# A nanobody against the probable deamidase CheD

The surface this nanobody covers is made of exposed loops and a neighbouring helical stretch, where aromatic and aliphatic side chains lie among polar ones. It belongs to CheD, a probable chemoreceptor glutamine deamidase from Cytophagales.

Target sequence: MEIVTNKHFLYPSGLYASKKPTLVTTILGSCVAVCLYDSLNKFGGINHYMLSYWDGTGMPTPKWGDHAIRKLLENMLGMGAEKKYMQAKIFGGSCRRGSSDVFNIGSNNILVAETCLAKLQIPIVARHTGGSIPRKLIYHTNTGSVDVYNLLSTTTDPE

Starting nanobody: QVQLVESGGGLVQAGASLRLSCAASGSLLNSKNAFMGWYRQAPGKQRELVAAIANVPDKTNYADSVKGRFTISRDRAKNMVYLQMNSLKPEDTAVYYCNFQVITSRGIPSSWGQGTQVTVSS

Predicted starting complex, target first:
Amino acid sequence: MEIVTNKHFLYPSGLYASKKPTLVTTILGSCVAVCLYDSLNKFGGINHYMLSYWDGTGMPTPKWGDHAIRKLLENMLGMGAEKKYMQAKIFGGSCRRGSSDVFNIGSNNILVAETCLAKLQIPIVARHTGGSIPRKLIYHTNTGSVDVYNLLSTTTDPE
Amino acid sequence: QVQLVESGGGLVQAGASLRLSCAASGSLLNSKNAFMGWYRQAPGKQRELVAAIANVPDKTNYADSVKGRFTISRDRAKNMVYLQMNSLKPEDTAVYYCNFQVITSRGIPSSWGQGTQVTVSS
Repeated sequence: MEIVTNKHFLYPSGLYASKKPTLVTTILGSCVAVCLYDSLNKFGGINHYMLSYWDGTGMPTPKWGDHAIRKLLENMLGMGAEKKYMQAKIFGGSCRRGSSDVFNIGSNNILVAETCLAKLQIPIVARHTGGSIPRKLIYHTNTGSVDVYNLLSTTTDPE
Repeated sequence: QVQLVESGGGLVQAGASLRLSCAASGSLLNSKNAFMGWYRQAPGKQRELVAAIANVPDKTNYADSVKGRFTISRDRAKNMVYLQMNSLKPEDTAVYYCNFQVITSRGIPSSWGQGTQVTVSS
């Protein structure tokens, strides 16, 4: 296994994909990250989206989950990924304690990932979603591995 | 804006069933970020979620207190949302409100119906 020396911090609305092995760090509150990995070609990409479906206002950017997922896949396919070997992992979508609404920003962000990935026929092979506590991820693009750390609610919340 | 009109409430005995209806009209009803639901408020208590249904992928969710007894459904052609309430208990006594919410970049605006009374006698 190659030693990974490249590091990238992924901010909200961001996308990252590279054939160079990279440790990608991101922090998630109600936002969701979709990690895609091509198990044959051994490289991956990740997004960090904030809202579910593009509402038609402004530019369709990766802050919208439907766009962020489609664009991440397009970028990886353009780099030589093959969809039949693609695997997904999803993370984030927390909701602050005390919210009574079943459908909130976090839960709706999880739902858009599940819906879009099912339509694209990309299997979700792992997930760490929901709850009330933010997460820090370290995504290893060359292996598809994700380290997940729960953060205390008083730290950064990438909403 | 969205307008919501509830119907179907009434007085019933414990163990009975009722079906609530909500007629919706207005803009954004078909937004992929929209969802509809039923909330209830008993005297002296806070309004609480009962059941909700998302526009995409038509996913439902229920409060723990009603799981297995209540079913939310909809007729998209008629813009109707229903709450089938089975095995009613006195604790289900409340005013039931239809709700519409949509997630936008500026927040989650919501619209409410006027409510329909459900009373379950022991």

Residues are numbered sequentially along each chain, not by an antibody scheme. Every structure and every statement about binding comes from computation rather than measurement.

At the outset, the binder's CDR1 meets target Y53 and F103, CDR2 lies against V102, F103 and L111, and CDR3 reaches W64, I105 and N108. Each mutant is made from, and compared with, the best design so far, called the baseline.

## Mutant 1: N33S and S105G

Binder N33, in CDR1, rests on target Y53 and hydrogen-bonds to its backbone, while S105, in CDR3, lies against target W64. With both shortened, predicted affinity falls, and the baseline stays. No reliable binding mode emerges. Serine may be too short to keep the backbone bond, though the glycine could also be responsible.

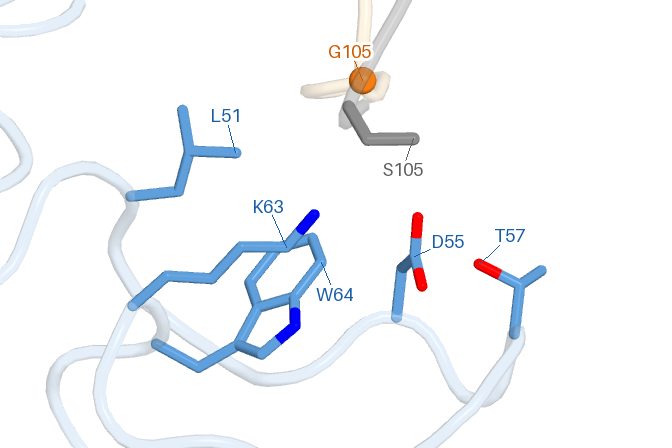
S105G near target L51, K63 and W64, with the mutant laid onto the earlier pose; in close-ups the old side chain is gray, the new one orange and target residues blue. Each close-up shows one of several predicted models, with close polar atoms joined by dashes; the discussion ignores those that don't recur across predictions.

## Mutant 2: F35L, P57E and N61Y

In CDR1, F35 contacts target F103. In CDR2, P57 touches target L111, and N61 both V102 and F103. The combination is predicted to be neutral and is not kept.

L35 still reaches target F103 and E57 forms a salt bridge with K119, but Y61 retains only V102. Elsewhere, binder N33 gains a hydrogen bond to target N108 and I103 reaches F103, while binder A52 and A54 lose F103 and framework Y39 loses its bond to D101. Gains and losses plausibly cancel.

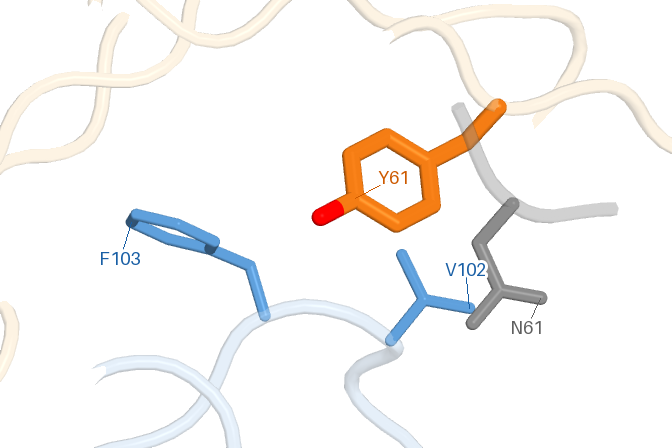
N61Y beside target V102 and F103.

## Mutant 3: A52F, T104L and S105Q

A52, in CDR2, sits against target F103. In CDR3, T104 grazes target L51 and S105 touches W64. This mutant is expected to be a weaker binder and is dropped. Its placement is uncertain; a rigid ring at 52 might crowd target F103, but no replacement is tested alone.

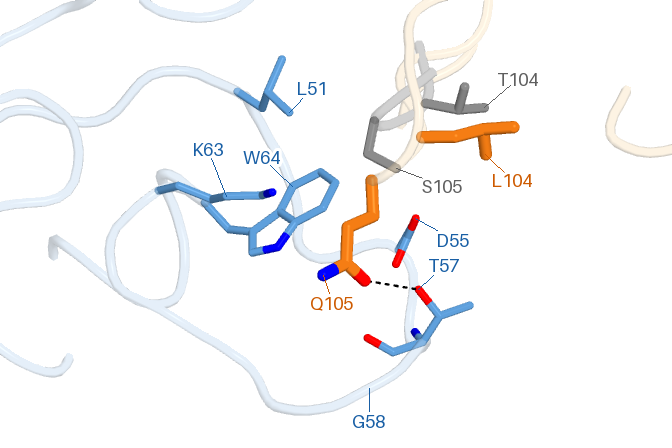
S105Q and T104L near target L51, D55 and W64.

## Mutant 4: L28R, A52Q and A54T

L28, in CDR1, has no lasting target contact, whereas both CDR2 alanines touch target F103. Predicted affinity rises, and the mutant becomes the baseline.

R28 remains free of steady contacts. Q52 and T54 both lie against target F103, and T54 also reaches L111. Moderately larger side chains probably fill the space around the ring better, with glutamine able to bend where phenylalanine may not. The credit belongs to the set.

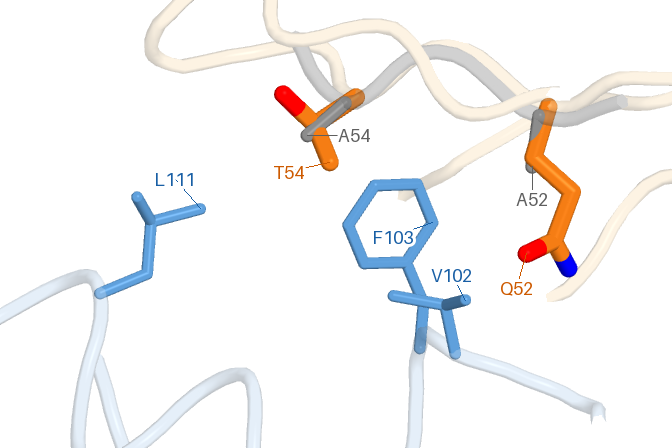
A54T and A52Q with target V102, F103 and L111.

## Mutant 5: S105I and I108W

Both replacements add bulk to CDR3, where S105 contacts target W64 and I108 contacts target I105. The pair is predicted to be strongly deleterious, so the baseline holds. The complex cannot be modelled with confidence. Added hydrophobic surface helps only where it fits, and either side chain might obstruct the loop.

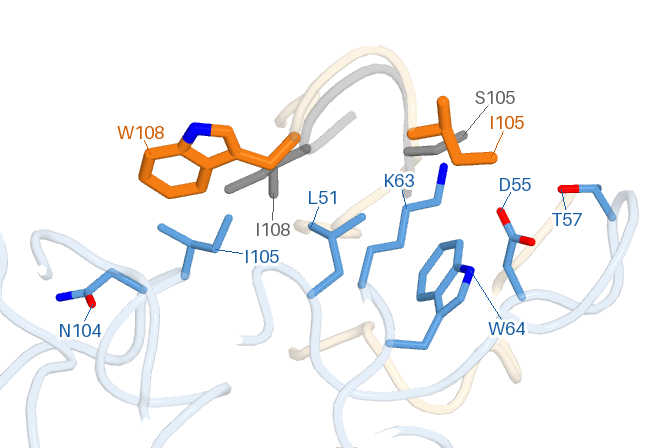
S105I and I108W near target L51, W64, N104 and I105.

## Mutant 6: R28P, F35L and S105R

Binder R28 has no steady partner, F35 leans on target F103, and S105 on W64. Predicted affinity falls sharply and the mutant is discarded. There is no dependable structure to explain why. Proline might distort CDR1, and since F35L appears in the neutral mutant 2, leucine is not obviously at fault.

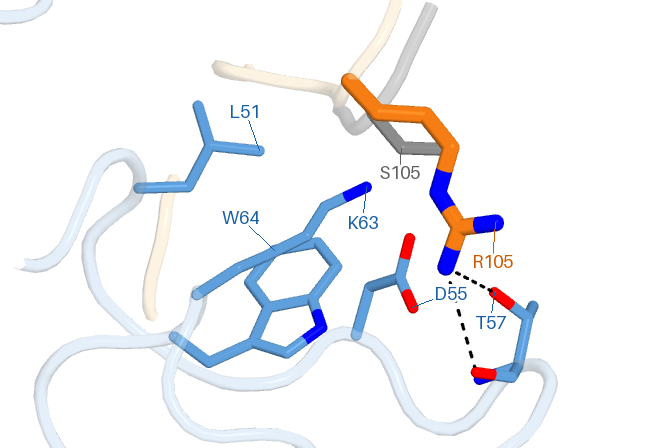
S105R near target L51, D55, K63 and W64.

## Mutant 7: N61E, T104I and S105D

Binder N61 contacts target V102 and F103, T104 brushes L51 and D55, and S105 touches W64. A weaker binder is expected, and the baseline is unchanged.

E61 keeps both contacts, I104 only skims target L51, and D105 forms a salt bridge with target K63. That ion pair may not repay the cost of stripping water from two new carboxylates, one beside hydrophobic groups.

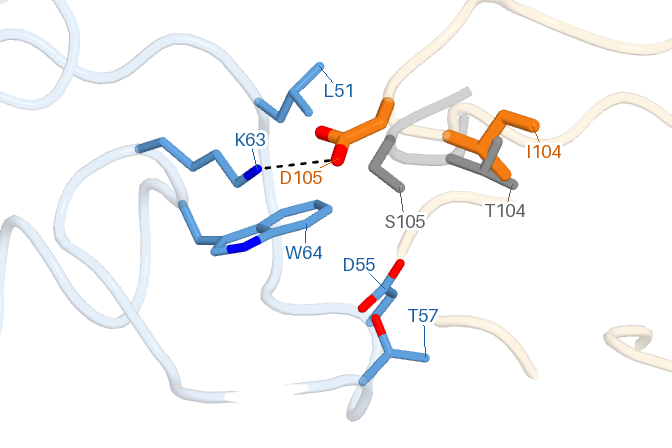
S105D and T104I near target L51, D55, K63 and W64.

## Mutant 8: N33H and S105L

These replacements remove the binder amide that bonds to the backbone of target Y53 and the serine next to target W64. The predicted effect is severely deleterious, and neither is kept. No trustworthy pose results. Like serine, histidine may fail to reproduce asparagine's bonding geometry, although both mutants at 33 also alter 105.

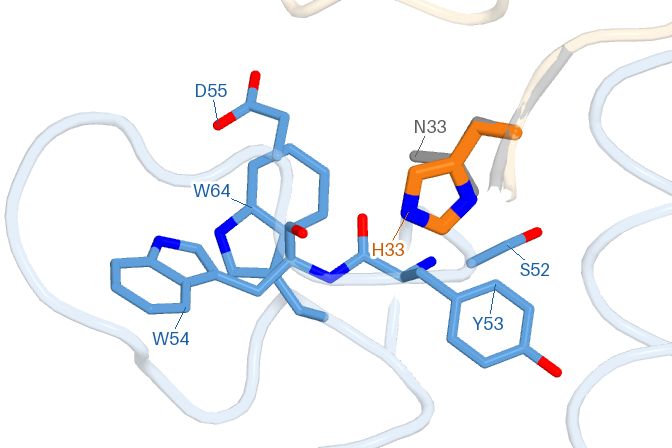
N33H near target S52, Y53 and W54, with the mutant laid onto the earlier pose.

## Mutant 9: L29V and S31N

Neither of these CDR1 residues makes a persistent contact with the target. The pair is predicted to be beneficial and enters the baseline.

V29 and N31 make no steady contacts either. However, binder N33 gains a hydrogen bond to target N108, while binder I108 leaves target I105. The effect is presumably indirect, perhaps through the shape of CDR1.

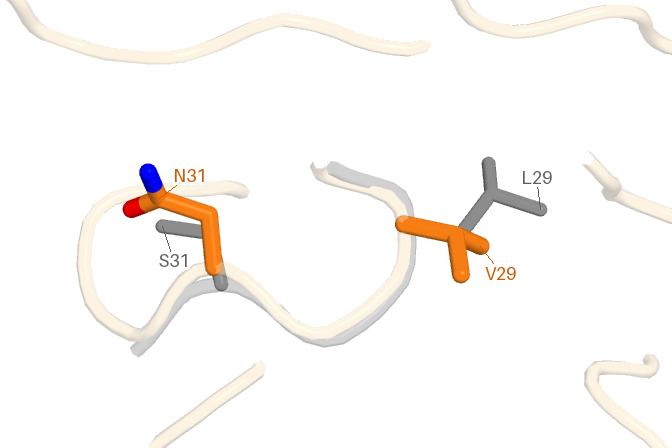
L29V and S31N, with no target residue close enough to be drawn.

## Mutant 10: I53F and T104D

I53, in CDR2, barely meets target F103, and T104, in CDR3, barely meets L51. Predicted affinity falls steeply, and both replacements are rejected.

The new side chains remain just as marginal. Binder N33 loses its bond to target N108, while Y39 bonds to D101 and binder I108 returns to target I105. These shifts do not readily explain so large a decline.

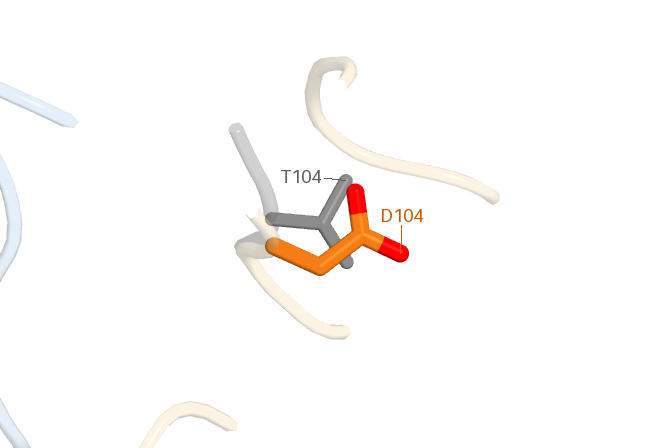
T104D, with no target residue close enough to be drawn.

## Mutant 11: F35V and S105R

Binder F35 lies against target F103, and S105 now only grazes L51. This mutant is expected to be a stronger binder and takes over as the baseline.

V35 preserves the contact with target F103, which binder I103 now shares. R105 stretches along target M50, L51 and E159. A smaller residue at 35 may let CDR3 approach the ring, while arginine offers a long aliphatic stem with a polar tip. S105R is also present in mutant 6, so any benefit appears to depend on the surrounding sequence.

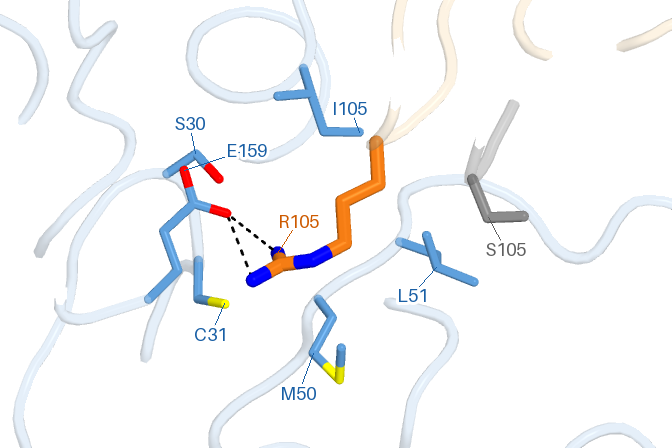
S105R with target S30, M50, L51 and E159, with the old binder laid onto the new pose.

## Mutant 12: T54D and T60R

In CDR2, T54 rests on target F103 and T60 lightly touches it. A much weaker binder is expected, so the baseline stands. The model offers no convincing arrangement. Aspartate at 54 would put a charge against the ring where alanine and threonine both fit, a likely penalty, though R60 may contribute.

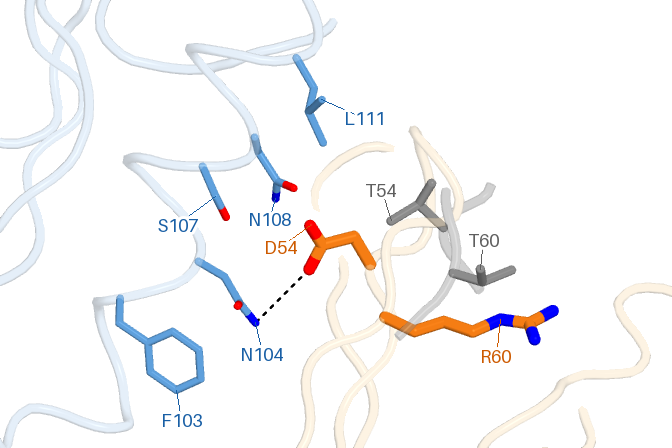
T54D and T60R near target F103, N108 and L111.

## Mutant 13: I103H and I108Y

In CDR3, I103 nestles among target F103, N104, I105 and N108, and binder I108 lies against target D101 and N104. Predicted affinity falls a long way, and the isoleucines are retained. The binding mode is unresolved, but flat, partly polar rings may be poor substitutes for branched aliphatic groups here.

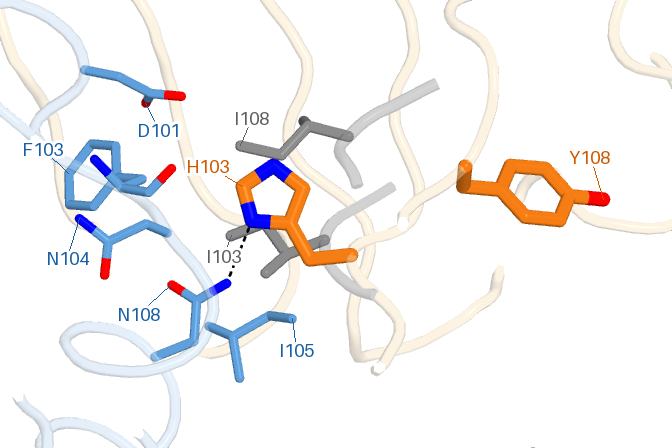
I103H and I108Y near target D101, F103, N104, I105 and N108.

## Mutant 14: P57A and K59R

In CDR2, P57 contacts target L111, and K59 both F103 and L111. The replacements are predicted to be beneficial and are carried forward.

A57 only brushes target L111 and T115. R59 keeps the lysine's contacts and adds a salt bridge to target E114, while binder V56 gains T115. Arginine's reach probably allows an ion pair without sacrificing packing, and removing proline may help the loop settle.

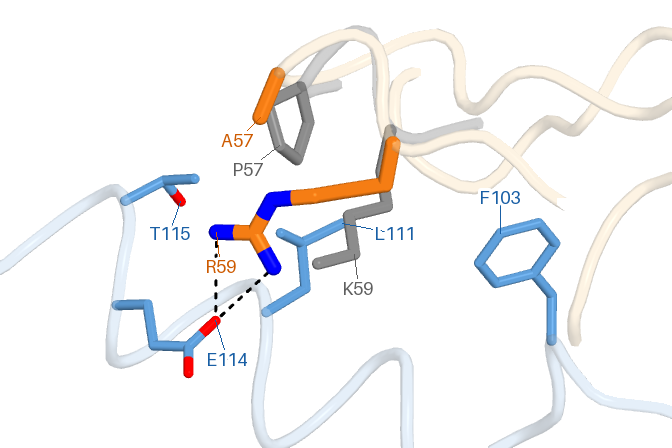
K59R and P57A with target F103, L111, E114 and T115.

## Mutant 15: K32V and R105H

K32, in CDR1, lies along target Y53. R105, in CDR3, hydrogen-bonds to target S30 and rests on M50 and L51. The pair is predicted to be highly deleterious and is set aside. No credible pose is found; the shorter side chains may simply not reach these partners.

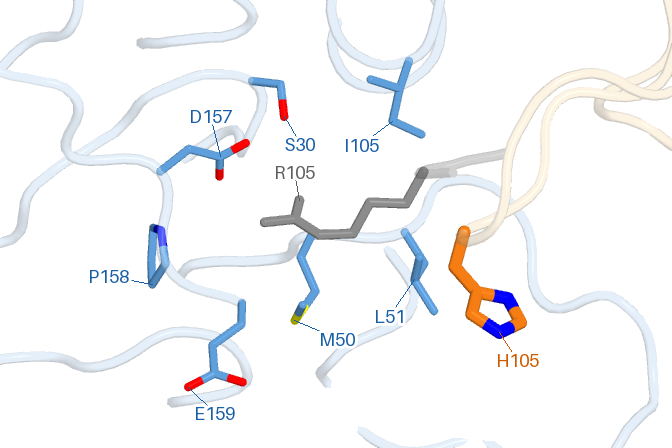
R105H near target S30, M50 and L51, with the mutant laid onto the earlier pose.

## What the target asks of a binder

The best design is mutant 14, which has a confidently modelled interface and is expected to bind far more strongly than the starting nanobody.

Final nanobody: QVQLVESGGGLVQAGASLRLSCAASGSRVNNKNAVMGWYRQAPGKQRELVAQITNVADRTNYADSVKGRFTISRDRAKNMVYLQMNSLKPEDTAVYYCNFQVITRRGIPSSWGQGTQVTVSS

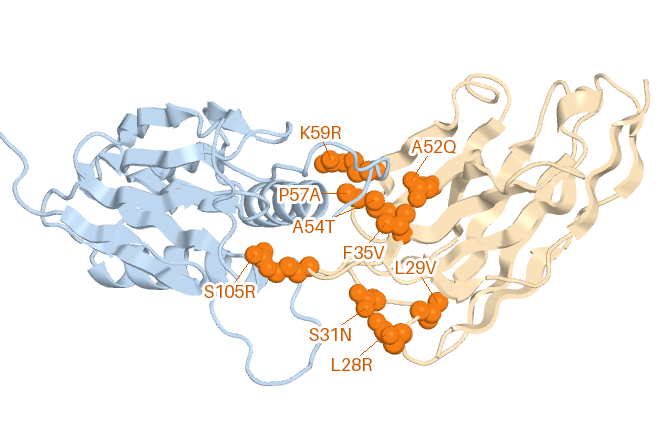
The final complex, with the target pale blue, the binder pale orange and side chains that differ from the start shown as orange spheres.

The predictions favor enclosing target F103 with uncharged side chains of modest size, here binder V35, Q52, T54, N61 and I103. Around that centre, they favor an amide at binder 33 that bonds to target N108 and the Y53 backbone, with K32 and V56 against Y53 itself. Arginines suit the margins: binder R59 combines packing on target F103 and L111 with a salt bridge to E114, and R105, in this background, spans target S30, M50 and L51.

The predictions disfavor mutants with rings at binder 52, 53, 103 or 108, acids at 54, 61 or 104, or any tested replacement of N33. Nor does a new salt bridge ensure a predicted gain. Because every mutant combines replacements, these preferences are inferences about individual positions.